# A minibinder against an aromatic-ring-hydroxylating dioxygenase beta subunit

The binder covered a largely helical surface on the beta subunit of an aromatic-ring-hydroxylating dioxygenase from Alphaproteobacteria. Arginines, a glutamine and an aspartate made one end of this surface polar. From there it ran past a serine and an alanine to loops bearing hydrophobic side chains.

Target sequence, possibly a single domain of the protein: MLSENYLDRLRLEEFFAEYVACLDEVRLEDWPEFFTEDGTYGLWARENSEAGLPAPMFLCRNKRQMKDRVTSYREANIYPDHWNRHLVSATRVTRSDRNEISAQSNYLVVQTRLDGETFIYQAGRCADRFARDEGRLLLRERRIIYDTLAVRTLFVLPV

Starting sequence of the 92-residue minibinder: SVLEKMDRVMKKYKDDIAGYNDPDGKLLKKMISDFRKLVKEAMKNEDAPDAEEVLEKLKEMYQVLIELYLKHKFAMMELEDPEEFRRRYGLH

All structures and outcomes here were computed, and none was measured in an experiment. In each round, a script made substitutions in the working design, meaning the best design up to that point. The binder met the target with its first and third helices.

## The far end of helix 3 and the face of helix 1

In round 1, the binder underwent E to L at position 78 and E to Q at position 84, and its complex with the target was predicted to form less readily. Binder E78, in helix 3, had rested against target R61 and formed a salt bridge with it. Leucine cannot pair with a charge and made no lasting contact, although binder F74 now lay against R61. Position 84 was off the interface in both forms, so the lost bridge was the likelier cause.

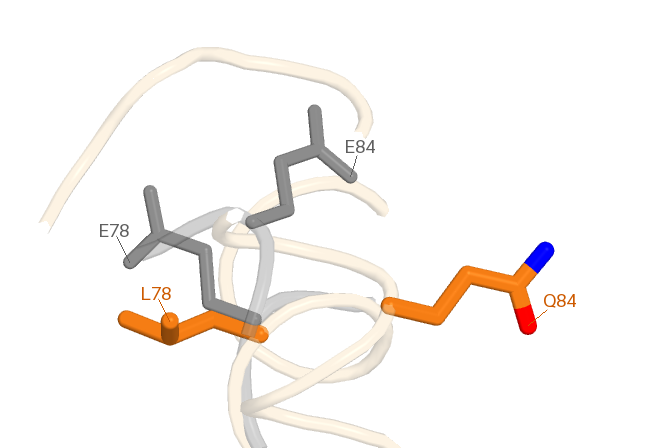
E to L at position 78 and E to Q at position 84, with the old binder laid onto the new pose, old side chains gray and new ones orange; target residues, blue in other close-ups, are too distant to appear. Dashes in these pictures mark polar contacts in a single prediction; the description keeps to bonds found in a majority of the models.

Swapped into the working design in round 2, E to S at position 84 and R to A at position 87 made little difference to predicted binding. Neither helix 3 position engaged the target consistently before or after, which probably explained why their charges were dispensable. The substitutions were not kept.

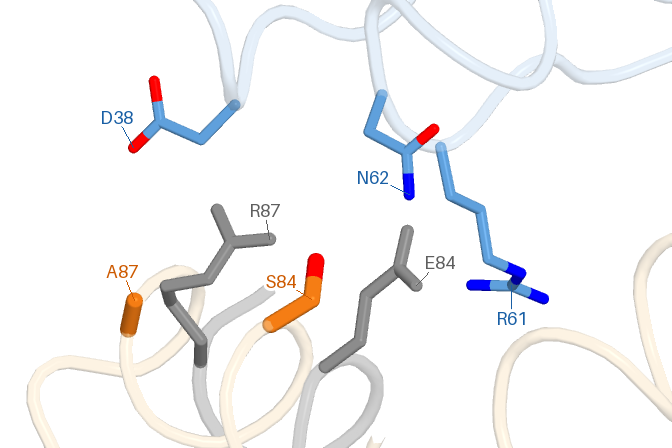
E to S at position 84 and R to A at position 87, with target D38, R61 and N62.

When K to D at position 5 and Y to W at position 13 were modeled in round 3, the complex was strongly destabilized. In helix 1, binder K5 had lain against target A76 and hydrogen-bonded to the backbone of N77, while binder Y13 had hydrogen-bonded to target S72. Aspartate lacks lysine's reach and donor group, and tryptophan is bulkier than tyrosine and has no hydroxyl. Either could have hurt, but the variant could not be placed reliably on the target, so its contacts were unknown.

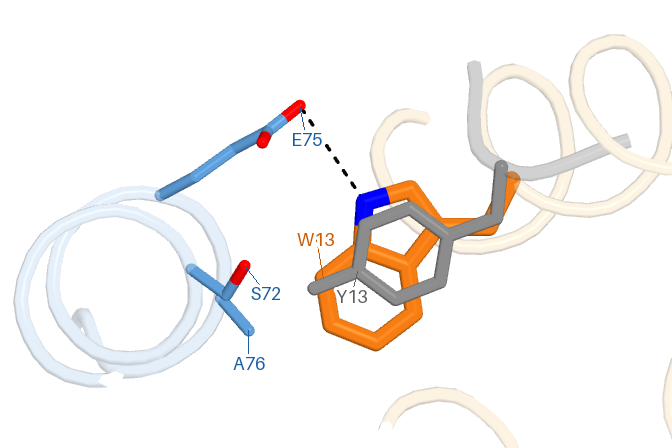
Y to W at position 13, with target S72, E75 and A76.

With E to Q at position 78 alone, in round 4, the complex was expected to form less readily. Glutamine has nearly the shape of glutamate but no charge, and it lost both the salt bridge and the packing with target R61. Together with round 1, this suggested that the position needed a negative charge.

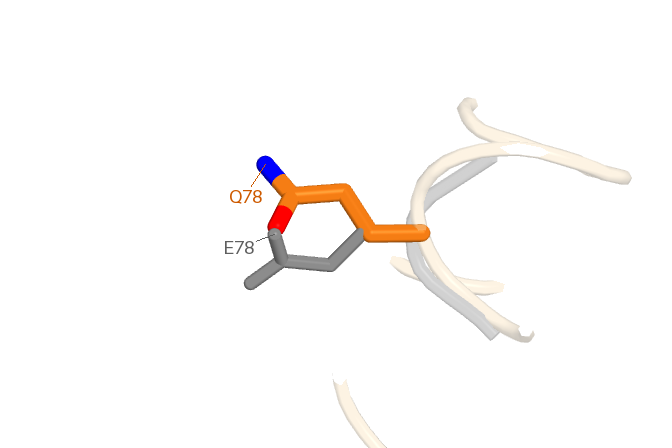
E to Q at position 78, with the old binder laid onto the new pose and no target residue near enough to draw.

## Along the target helix

In round 5, F to N at position 74 and R to H at position 88 left predicted binding about the same. The ring of binder F74 had covered target Q65 and D68. Asparagine stayed against Q65 and added a hydrogen bond to it, while position 88 remained outside the interface. The ring therefore seemed unnecessary, though the starting sequence remained the working design.

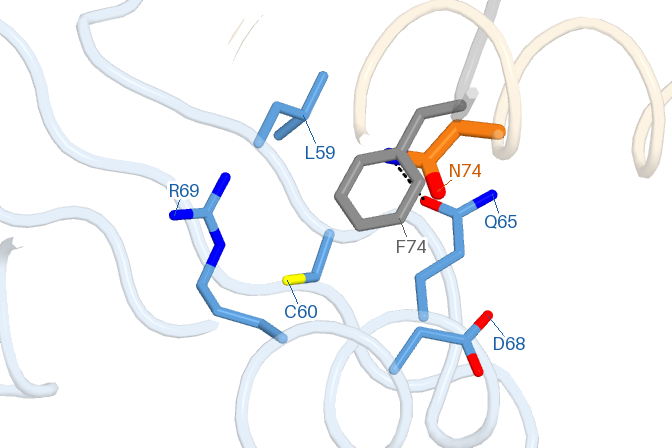
F to N at position 74, with target Q65, D68 and R69 among the residues drawn.

When round 6 modeled Y to T at position 13 and Q to I at position 63, the complex was destabilized. Threonine has a hydroxyl but is much shorter than tyrosine, and the hydrogen bond to target S72 disappeared. In helix 3, binder Q63 had touched target L154, whereas isoleucine settled against Y79 and F155. That hydrophobic contact may have failed to repay the lost bond, but the two effects were not separated.

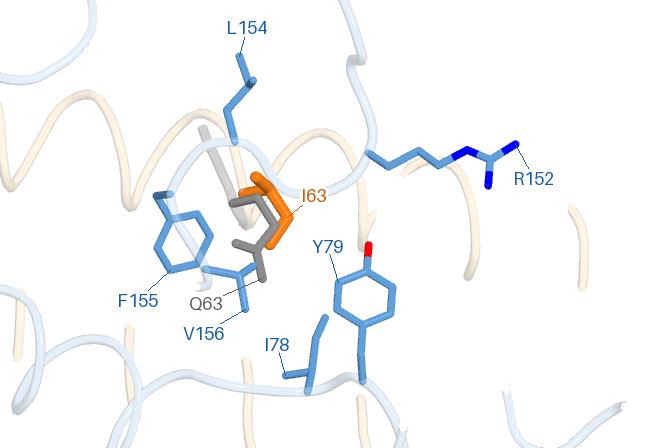
Q to I at position 63, with target residues including Y79, L154 and F155.

In round 7, the binder took K to E at position 71 and F to A at position 74, and the complex was predicted to form more readily. Position 71 had no regular partner with either charge. Binder A74 still met target Q65 but no longer reached D68, which binder L70 now contacted. A small side chain may have let helix 3 seat better, although alanine was not tested alone. Both substitutions entered the working design.

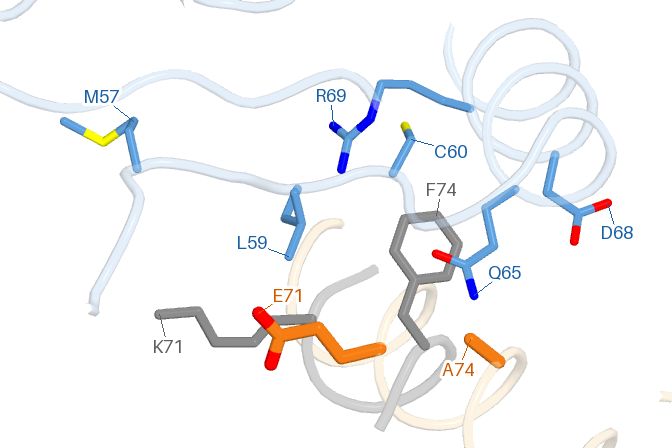
F to A at position 74 and K to E at position 71, with target residues including Q65, D68 and R69.

Introduced in round 8, K to R at position 5 and Y to V at position 62 severely impaired predicted binding. Binder K5 and Y62 had both lain against target A76 and I78, hydrogen-bonding to the backbone of N77 and A76 respectively. Valine offers neither tyrosine's ring nor its hydroxyl, and arginine keeps lysine's charge in a broader group. No trustworthy arrangement of the complex emerged, and the damage could not be assigned to either substitution.

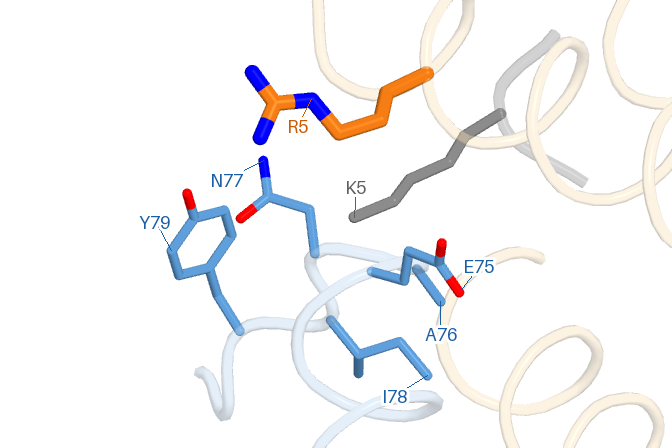
K to R at position 5, with target E75 through Y79.

When Y to S at position 13 and L to I at position 70 were modeled in round 9, the complex was greatly destabilized. The new serine did not reach target S72. Binder L70 had spanned target D68, R69 and S72, but isoleucine, which branches nearer the backbone, retained only S72. The binder also shifted: its I66 gained contact with target A76, its K5 left A76, and its K73 lost both packing and a salt bridge with target D68. The original pair appeared to help hold the binder in register.

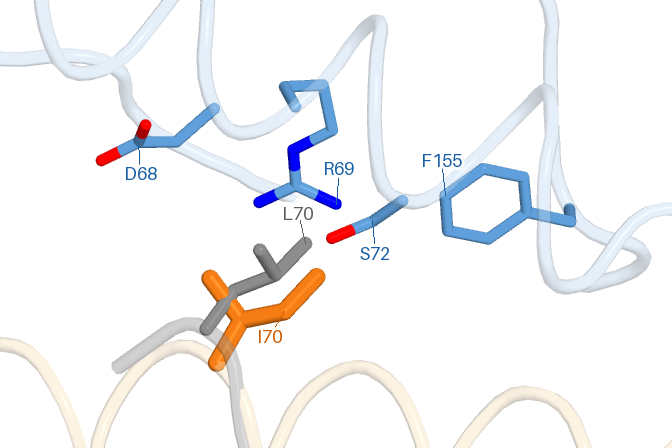
L to I at position 70, with target D68, R69, S72 and F155.

## The charged borders of the site

After K to H at position 12 and F to N at position 85 in round 10, the complex was expected to form about as readily as before. Binder K12 had made a salt bridge with target E75, which the shorter, mostly neutral histidine only grazed. Position 85 had no persistent contact either way. The bridge thus seemed to contribute little, and the working design was unchanged.

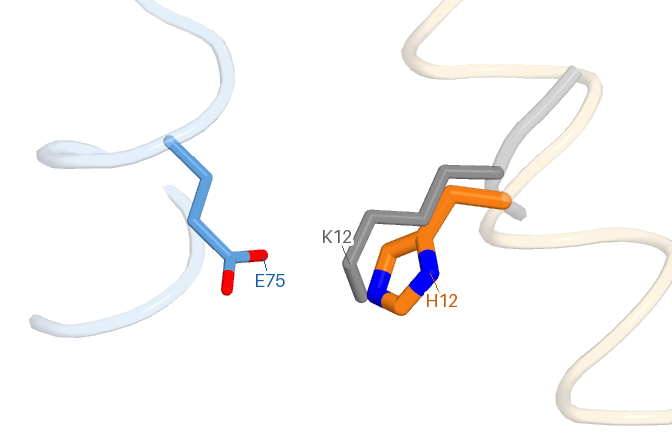
K to H at position 12, with target E75.

Swapped into the working design in round 11, Q to G at position 63 and M to E at position 77 boosted predicted binding. Binder M77 had lain alongside target R64, and glutamate preserved that contact while adding a salt bridge. Binder Q63 had only brushed target Y79 and L154. Glycine kept a faint contact with L154, and the neighboring binder V64 now rested against that leucine. The charge pair, the new packing or both could have explained the gain, and both substitutions were carried forward.

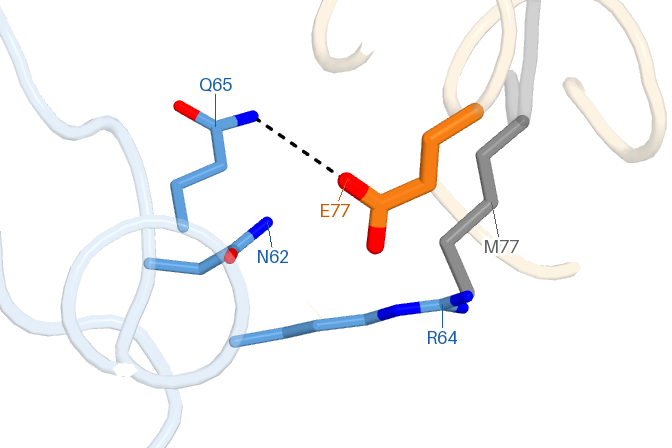
M to E at position 77, with target N62, R64 and Q65.

When F to L at position 85 was modeled in round 12, the complex was essentially unaffected. Binder F85 had by then made a glancing contact with target N62, and leucine lost it at no evident cost. The working design kept phenylalanine.

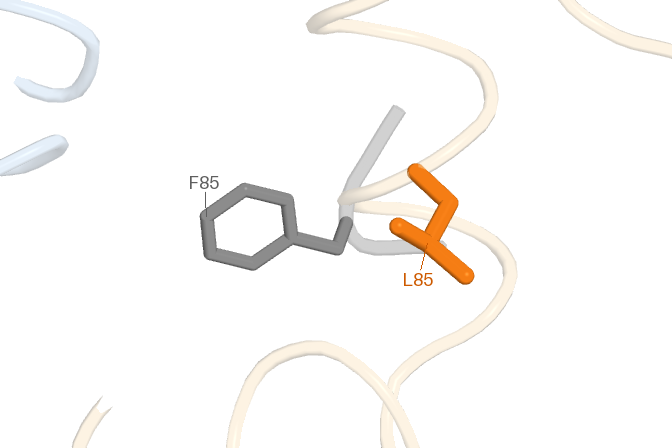
F to L at position 85, with the old binder laid onto the new pose and no target residue in range.

In round 13, the binder underwent V to P at position 2 and K to R at position 73, and the complex was predicted to form less readily. Binder V2 had sat against target I78, which proline scarcely reached. Arginine retained the salt bridge to target D68 but not lysine's packing there, and binder V64 came away from target L154. Poorer packing was a plausible cause, with neither substitution singled out.

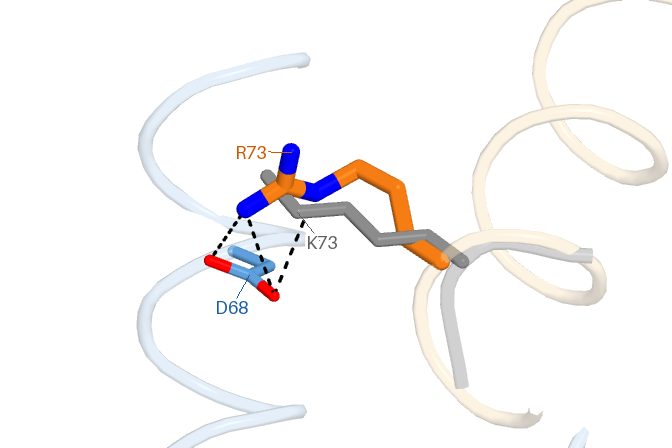
K to R at position 73, with target D68.

## The center of helix 3 and the outlying positions

In round 14, G to A at position 25 did not appreciably alter predicted binding. This helix 2 position had no stable contact with the target in either form. Alanine generally suits a helix better than glycine, but no benefit appeared, and it was not adopted.

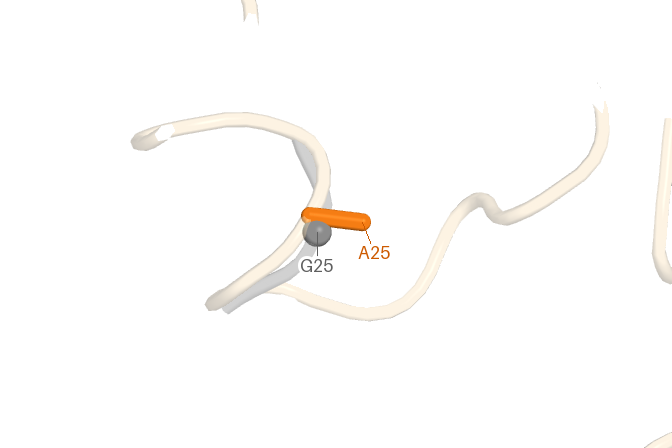
G to A at position 25, with no target residue close enough to draw.

When E to R at position 67 and L to V at position 70 were modeled in round 15, the complex was sharply destabilized. Binder E67 had formed a salt bridge with target R69. Arginine, with the opposite charge, lost that pairing and only skimmed target M57. Valine reduced leucine's broad contact to a light touch on target S72. Binder I66 gained target A76, but binder K5 lost it, and binder Y13 lost its hydrogen bond to S72. As in round 9, a beta-branched residue at position 70 accompanied a large loss, though the charge reversal could also have been responsible.

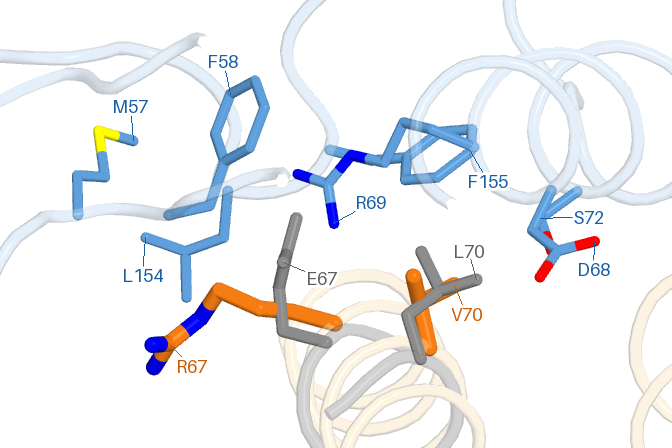
L to V at position 70 and E to R at position 67, with target residues including M57, D68, R69 and S72.

With P to S at position 82 in round 16, the complex was predicted to form more readily. The contacts did not explain this: neither residue held on to the target, and the salt bridge from binder K73 to target D68 was lost. Proline constrains the backbone and lacks an amide hydrogen, so its removal may have eased this part of helix 3. Serine joined the working design.

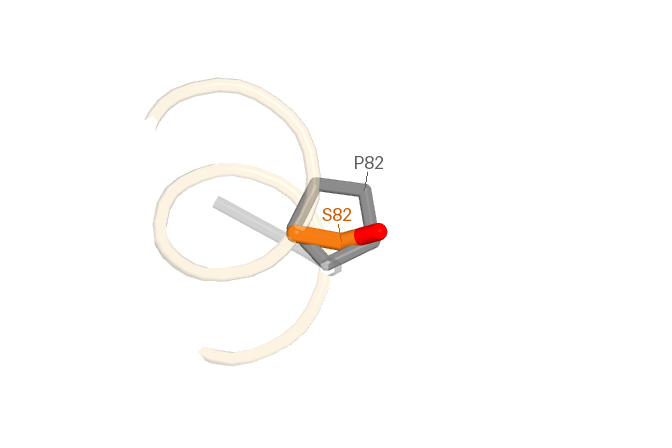
P to S at position 82, with no target residue within drawing distance.

Placed in the working design in round 17, A to E at position 48 and E to K at position 71 left predicted binding much as it was, and were not kept. Neither position 48, in a loop, nor position 71 engaged the target before or after, although binder I66 gained contact with target A76. That lysine could return without clear cost hinted that A74 had mattered more in round 7.

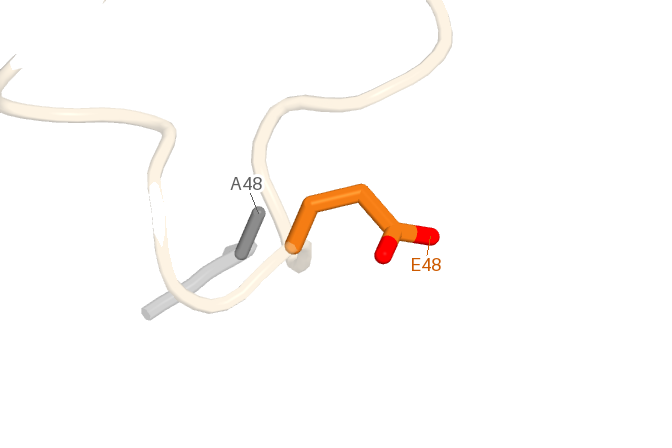
A to E at position 48, with no target residue near enough to appear.

## The whole interface

The best design was the one from round 16, with a confidently modeled interface and far better predicted binding than the start. It carried Q to G at position 63, K to E at position 71, F to A at position 74, M to E at position 77 and P to S at position 82.

Final sequence: SVLEKMDRVMKKYKDDIAGYNDPDGKLLKKMISDFRKLVKEAMKNEDAPDAEEVLEKLKEMYGVLIELYLEHKAAMEELEDSEEFRRRYGLH

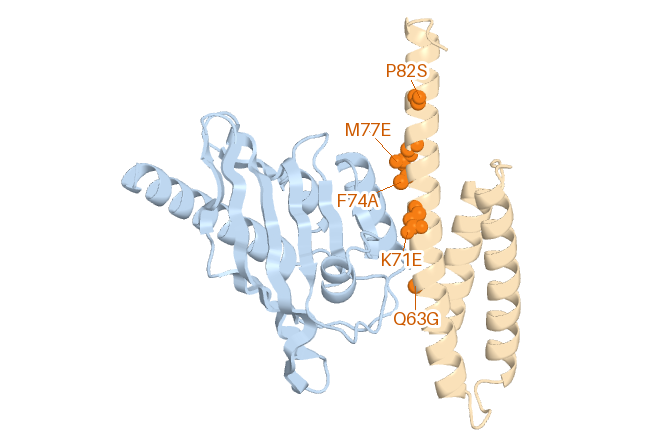
The final complex, with the target pale blue, the binder pale orange and side chains that differ from the start as orange spheres.

Around target A76 and I78, the predictions favored a largely nonpolar cover made of binder V2, M6, V9, Y62 and the long side chains of K5 and K59. They also favored side chains able to reach hydrogen-bonding partners: binder K5 and Y62 to the target backbone, and Y13 to target S72. In the center, the preferred design had leucine at position 70 against target D68, R69 and S72, lysine at 73 against D68, and a small residue at 74 against Q65. Binder I66 met target F155.

Opposite the target's arginines, the predictions favored acidic side chains, with binder E67 pairing with R69, E77 and D81 with R64, and E78 with R61. They disfavored neutralizing position 78, the only one of these charges tested alone. On the less direct evidence of paired substitutions, they also argued against a positive charge at 67, beta-branched residues at 70, and replacement of K5, Y13 or Y62.